Nanobody designs against a Streptomyces spiralis YCII-related domain-containing protein

Target sequence: MWYLVELEYIPDKFAPVRPDHRNYLVGLTREGKLGFAGRFDDDSGGVFLYGPGTEQELQTLMDNDPYILEGVVARRTVRPFVPGVAFGLLPEDHYE

Starting nanobody, numbered sequentially along the chain: EVQLVESGGGLVQAGGSLRLSCVASGIIDLDSEHAWYRQPPGNERDWVATISRGRTYYADSVKGRFTVSRDNAKNTLYLQMNSLEPEDTATYYCWDDDSAIWGQGTLVTVSS

Predicted starting complex, target first:
């Protein structure tokens, strides 16, 4: 199962944690556990496609996110998601 | 490949001002988040300031004294440091979120 997650950030708390959060997400993508991650253009939050995996694995992955650990997240929503049509959001060498 | 090179560090008296530069080589995303961190001697790296799409964020210890900015035409991130205090003594690093790359650092020493 895939899960679409939206996080809302507490203002001014996300900035100091961003490098650790970024590195965590890149790791998950390389492990095949995260389909994409992005942020809203006003810095208010982000959207994440976790999977494929179980709901228990999802909870573990979210609980280990530096934004969750450091109290950056004001609210989160989680919805089971069926991926459809997608193209690359960024060039493949963007992370190399 | 992106590389980040900081410059502008040096020795300055308390109350003085200094401007740090971070020049990016290669192609960088202008919408990427950029930040300054500092590592005081014998201590862990601390967040200083962030600029994200024109929005700026500051650690409480530097708010009102430091200003982060970016010149997109020059691919350069700046940190203007005013009213410097001895506690600002550190190696200052820049960070590019998109590439997840740190610069090599520039040393700032503030004498009393």
């Amino acid at each position: 199962m895939w899960y679409l997650v939206e996080l809302e950030y507490i203002p001014d708390k996300f900035a100091p944690v961003r490098p650790d959060h970024r590195n965590y997400l890149v790791g998950l993508t390389r492990e095949g556990k995260l389909g994409f991650a992005g942020r809203f253009d006003d810095d208010s939050g982000g959207v994440f496609l976790y999977g494929p995996g179980t709901e228990q694995e999802l909870q573990t992955l979210m609980d280990n996110d530096p934004y969750i650990l450091e109290g950056v997240v004001a609210r989160r929503t989680v919805r089971p998601f069926v991926p459809g049509v997608a193209f690359g959001l960024l060039p493949e060498d963007h992370y190399e | 490949e992106v590389q980040l090179v900081e410059s502008g560090g040096g020795l300055v008296q308390a109350g003085g001002s200094l401007r740090l530069s971070c020049v990016a080589s290669g192609i960088i995303d202008l919408d990427s988040e950029h930040a300054w961190y500092r590592q005081p001697p014998g201590n862990e790296r601390d967040w200083v300031a962030t600029i994200s799409r024109g929005r700026t964020y500051y650690a409480d210890s530097v708010k009102g004294r430091f200003t982060v900015s970016r010149d997109n035409a020059k691919n350069t991130l700046y940190l203007q440091m005013n009213s410097l205090e001895p506690e600002d003594t550190a190696t200052y690093y820049c960070w590019d979120d998109d590439s997840a790359i740190w610069g090599q650092g520039t040393l700032v020493t503030v004498s009393s």

All structures and binding outcomes here are computed predictions, with no experiment behind them.

The first design makes the substitutions Y57H/W95M, and the predicted outcome is a large decline in binding. In the starting binder, CDR2 residue Y57 lies against target D12, F14 and D43 and hydrogen-bonds to D43, while W95 in CDR3 covers target P19. Shrinking both probably removes too much contact surface, but the variant cannot be placed reliably, so neither can be singled out. The start remains the incumbent, the best design so far.

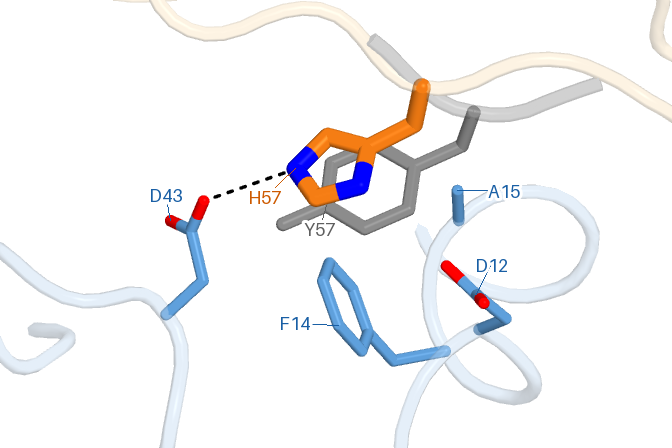
Y57H beside target D12, F14, A15 and D43, with the old side chain gray, the new one orange and target residues blue. Only one of the repeated predictions is pictured each time, with dashes for its possible hydrogen bonds; the text follows the consensus of the predictions, so the two can differ.

Following E33S/Y57R, predicted affinity decreases relative to the incumbent. In CDR1, E33 rests on target R18, whereas serine only grazes target R39. R57 forms a salt bridge with target D12 but gives up the tyrosine's packing and hydrogen bond, and binder T50 leaves target A15. The new charge pair apparently does not cover these losses.

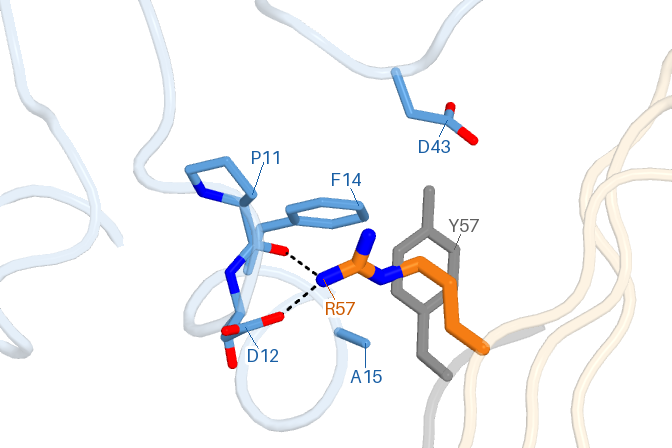
Y57R with target D12, F14, A15 and D43.

The S52D substitution seems to hurt badly in the prediction. Binder S52, in CDR2, hydrogen-bonds to target R39 and D43, and the variant has no dependable bound structure. Aspartate might suit the arginine, but it also puts a negative charge beside the target's acidic D41–D43 loop, where repulsion is a likely cause of the decline.

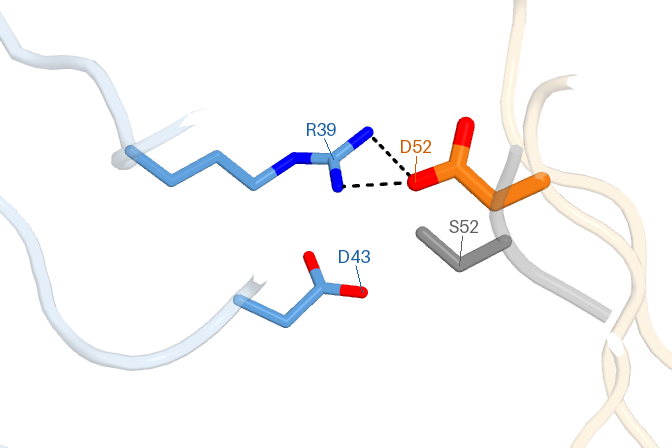
S52D with target R39 and D43.

If W95F is made, binding is predicted to be poorer. Phenylalanine still packs against target P19, but binder framework residue Y37 loses both its contact with P19 and its hydrogen bond to the target P16 backbone. Binder D31 also lets go of target R39. New salt bridges appear elsewhere, yet the smaller ring seems to seat the binder less well on the target helix.

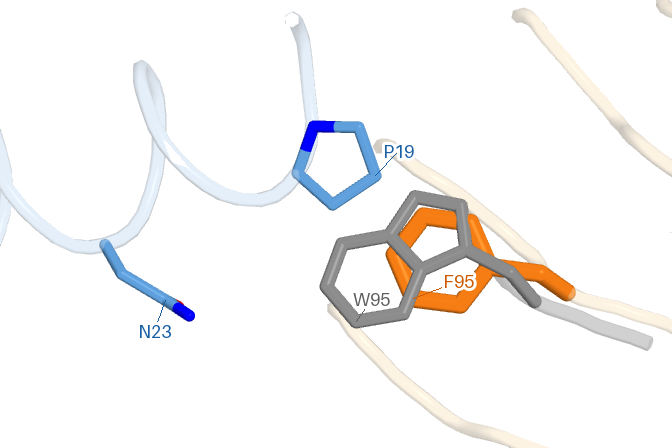
W95F with target P19 and N23.

For the E33A/Y57V variant, predicted affinity declines sharply, and no trustworthy complex emerges. Alanine shortens the side chain that meets target R18, and valine has neither the tyrosine's broad ring nor its hydroxyl for target D43. Losing Y57 is a plausible cause, though the pair does not isolate it.

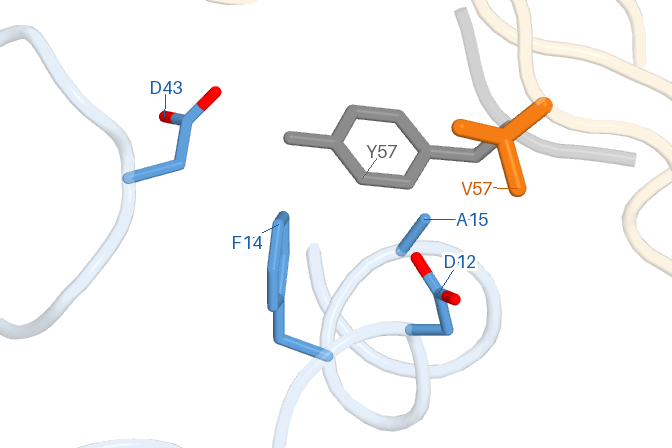
Y57V with target D12, F14, A15 and D43.

The next design carries W95I/D97E, and the predicted outcome is essentially no change. Isoleucine gives up target P19 and only brushes R22. In the incumbent, CDR3 residue D97 packs against target R18 and R22 and forms a salt bridge with R18. The longer E97 shifts that bridge to R22 and reaches P19, which may make up for the missing tryptophan. The incumbent stays.

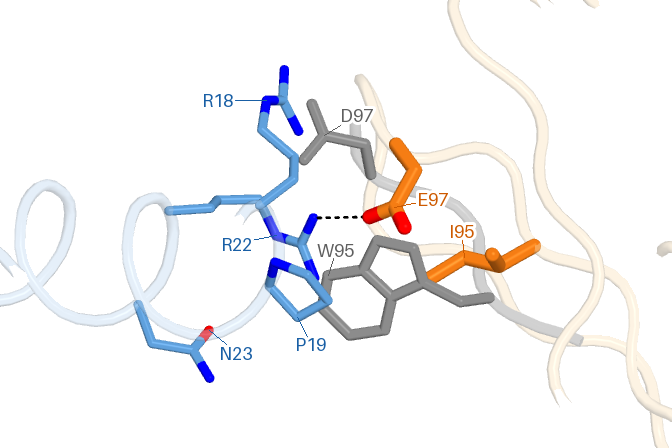
W95I/D97E with target R18, P19, R22 and N23.

With W95S, predicted affinity falls below the incumbent's, and the binder's placement becomes uncertain. A small polar serine offers little surface to the ring of target P19, and this time no longer side chain at binder position 97 is there to fill in.

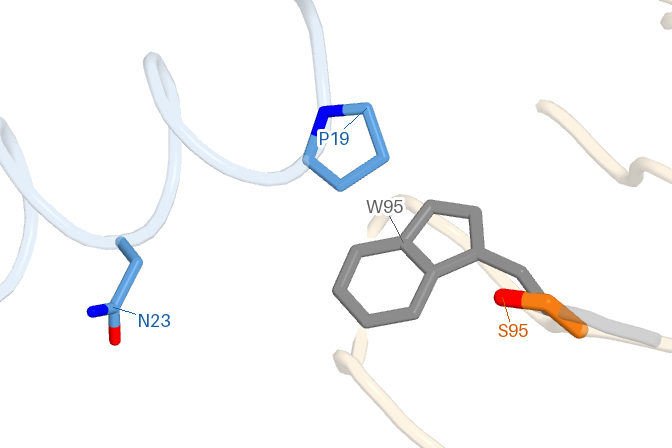
W95S with target P19 and N23.

The Y57P/D97R pair seems to hurt greatly, with no reliable complex predicted. Arginine puts a positive charge where D97 faces target R18 and R22. Proline removes the tyrosine's ring and hydroxyl and constrains the CDR2 backbone. Either could account for the result.

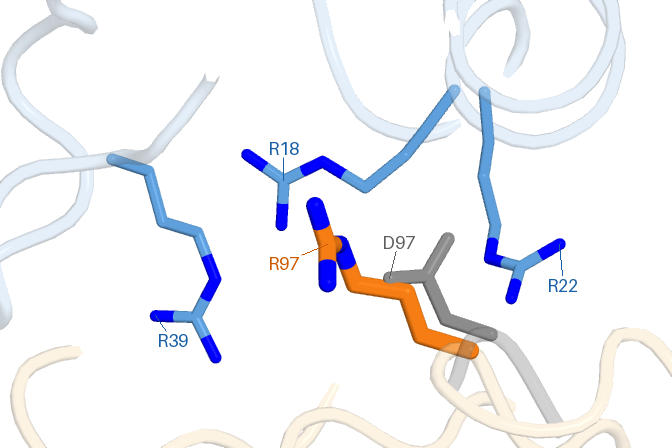
D97R with target R18, R22 and R39.

If T50Y is made, binding is expected to be comparable. In CDR2, T50 contacts only target A15, while tyrosine extends to F14 and R18. However, binder E33 moves from target R18 to R39, binder D31 loses its bond to R39, and framework W102 leaves target P19. The extra bulk appears to trade contacts rather than add them, and T50 is kept.

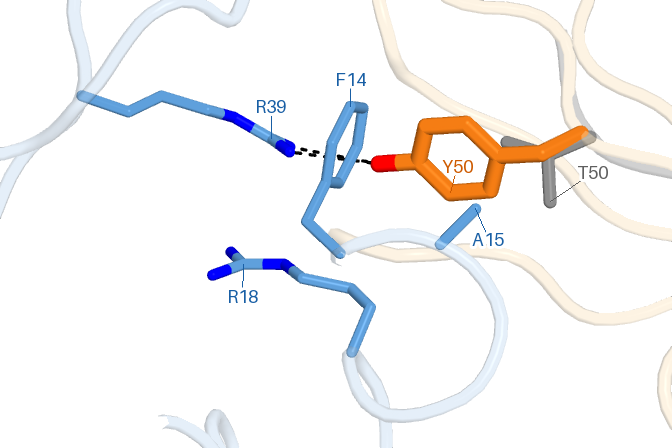
T50Y with target F14, A15, R18 and R39.

For the S52A/S99D variant, predicted affinity declines. Alanine cannot make the serine's hydrogen bonds to target R39 and D43, and merely skims D43. CDR3 position 99 hardly reaches target R22 as either serine or aspartate. The missing hydroxyl is therefore the likelier cause, although the added charge may contribute.

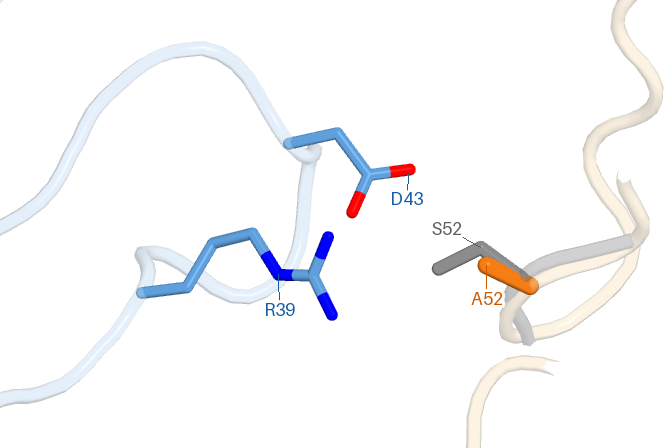
S52A with target R39 and D43.

The next substitution is E33V, and the predicted outcome is an improvement. Glutamate packs against target R18, whereas valine makes only glancing contact with R18 and R39, so the contacts do not explain the gain. One possibility is that a nonpolar side chain is cheaper to bury here than a carboxylate without a steady salt bridge. This design becomes the incumbent.

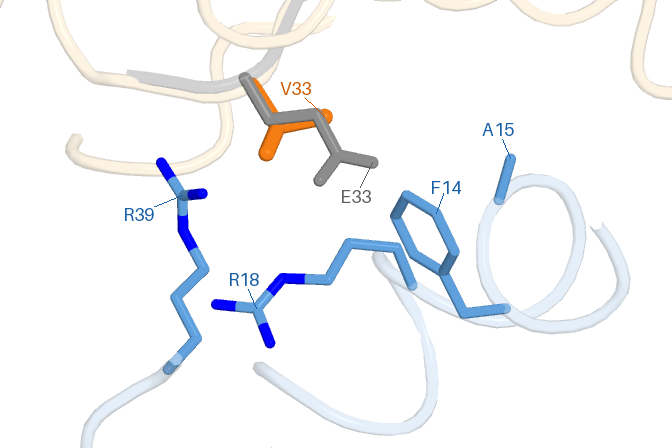
E33V with target F14, A15, R18 and R39.

Following D31E/D97N, predicted affinity decreases steeply against the new incumbent. In CDR1, E31 loses the backbone hydrogen bond that D31 makes to target R39. N97 keeps a backbone bond to target R22 but loses the packing on both helix arginines and the salt bridge to R18, and binder Y37 releases target P16. Neutralizing the acid that faces these arginines is the probable main cost, though it is not tested alone.

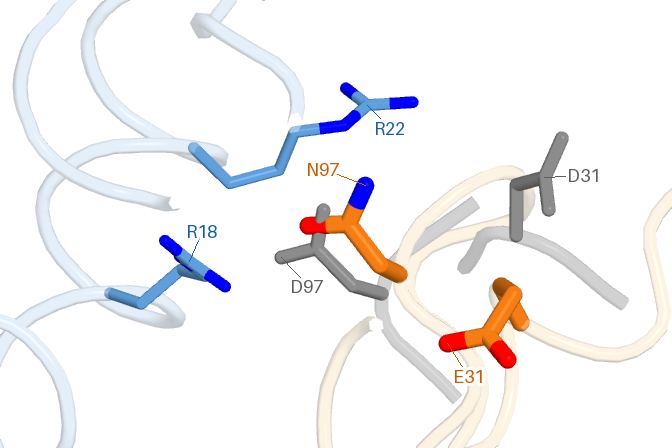
D31E/D97N with target R18 and R22.

The D31Y/D98N pair seems to do little to predicted binding. Y31 keeps the hydrogen bond to target R39, and N98 in CDR3 keeps the one to target R22. Both bonds use the binder's backbone, which may explain why different side chains serve. Salt bridges gained elsewhere bring no clear advantage, and the incumbent stands.

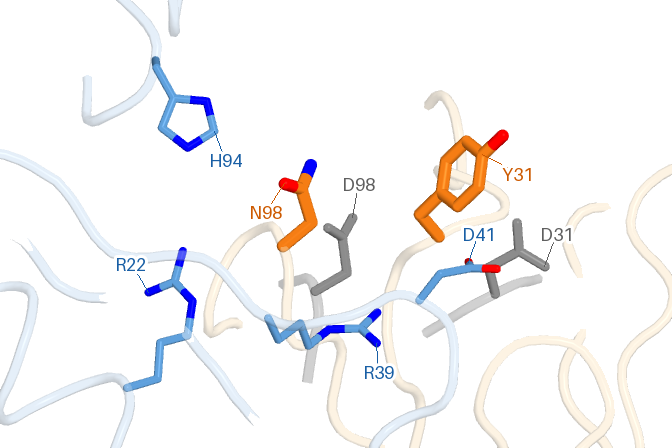
D31Y/D98N with target R22, R39, D41 and H94.

If V33L/A100V is made, binding is predicted to be better. Leucine reaches far enough to pack against target F14 and R18. In CDR3, V100 keeps the alanine's contact with target R22 and adds Y95, while binder D97 gains a salt bridge to R22. Both larger nonpolar side chains plausibly fill space beside aromatic residues, and their shares cannot be separated. Both carry forward in the new incumbent.

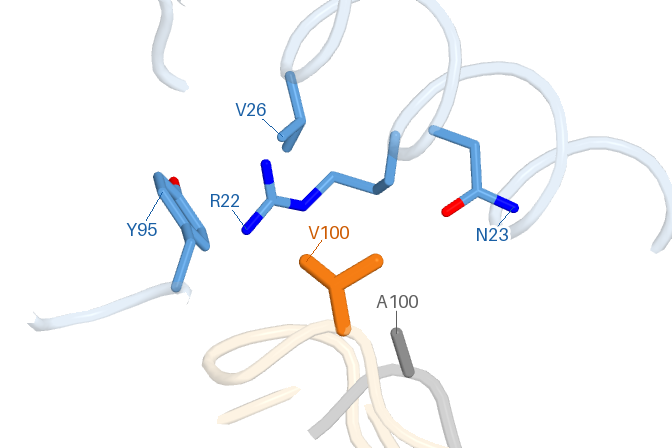
A100V with target R22, N23, V26 and Y95.

For the D31N variant, predicted affinity holds steady. The backbone hydrogen bond to target R39 disappears, and N31 makes no lasting contact in its place. That bond thus appears dispensable, and the incumbent keeps D31.

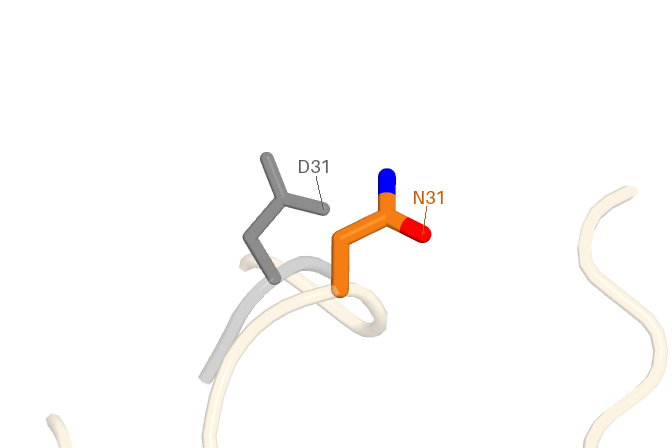
D31N, with no target residue close enough to be drawn.

The next design carries G54R/S99Y, and the predicted outcome is an improvement. In CDR2, G54 has no stable contact, whereas R54 forms a salt bridge with target D41, as binder R53 now does too. S99 only skirts target H94 and Y95, while tyrosine packs against H94. Charge pairing and ring contact may both contribute, apparently outweighing the loss of binder D31 and S52 bonds to target R39 and of L33 packing on target R18. This becomes the incumbent.

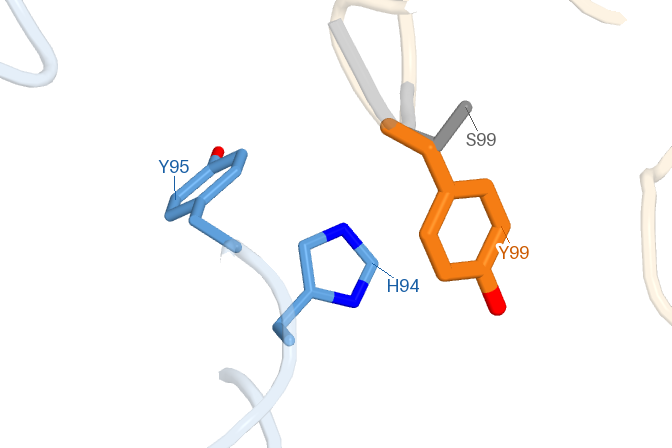
S99Y with target H94 and Y95.

With Y57P/Y99G, predicted affinity decreases from the incumbent's. Proline keeps contact with target D12 but loses F14, A15 and D43, including the hydrogen bond, and binder T50 also leaves A15. Glycine gives up target H94. Removing aromatic surface at both sites probably explains the decline, and neither substitution is kept.

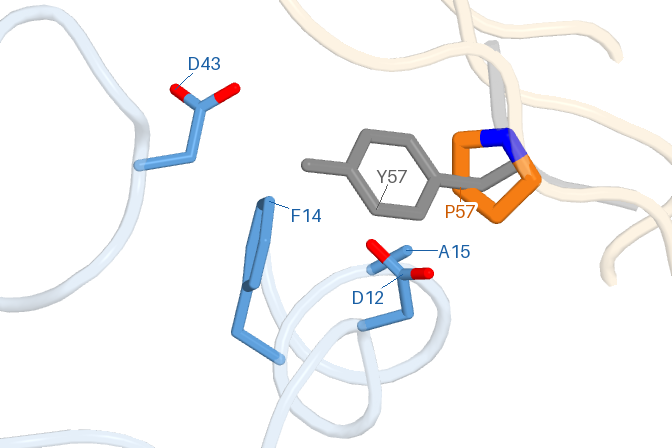
Y57P with target D12, F14, A15 and D43.

The best design overall is the one that adds G54R/S99Y, and it differs from the start by E33L/G54R/S99Y/A100V. It is predicted to bind far better than the start, with a confidently modelled interface.

Final sequence: EVQLVESGGGLVQAGGSLRLSCVASGIIDLDSLHAWYRQPPGNERDWVATISRRRTYYADSVKGRFTVSRDNAKNTLYLQMNSLEPEDTATYYCWDDDYVIWGQGTLVTVSS

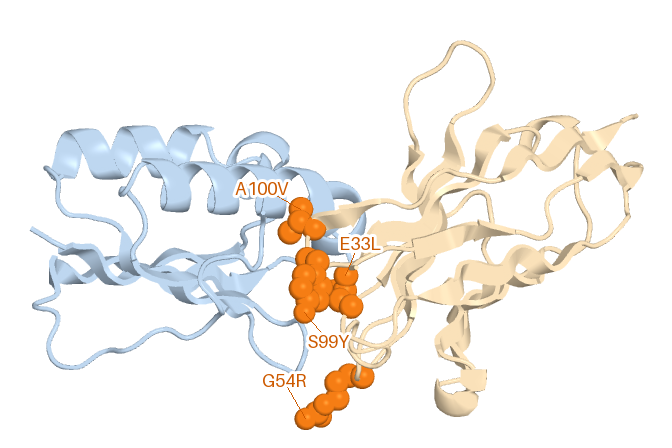
The final complex, with the target pale blue, the binder pale orange and side chains that differ from the start as orange spheres.

The predictions favor a binder that covers the exposed nonpolar part of the target helix and matches the charges on either side. Binder Y37, W47, T50, W95 and W102 cover target A15, P16 and P19. Tryptophan is the preferred residue at 95, and a smaller one is tolerated only in W95I/D97E. Binder position 33 favors a nonpolar side chain, with leucine reaching target F14, and position 97 favors an acid facing target R18, R22 and R39.

Toward target D12 and D41–D43, the predictions favor arginines at binder positions 53 to 55, a small hydroxyl at 52 and tyrosine at 57. Near target H94 and Y95, they favor binder Y99 and V100, though each arrives with a partner substitution. Binder position 31 looks permissive, and extra bulk at 50 gains nothing. The substitutions to avoid are an acid at 52, a smaller residue at 95 on its own and, on the evidence of paired designs, loss of the charge at 97 or replacement of Y57.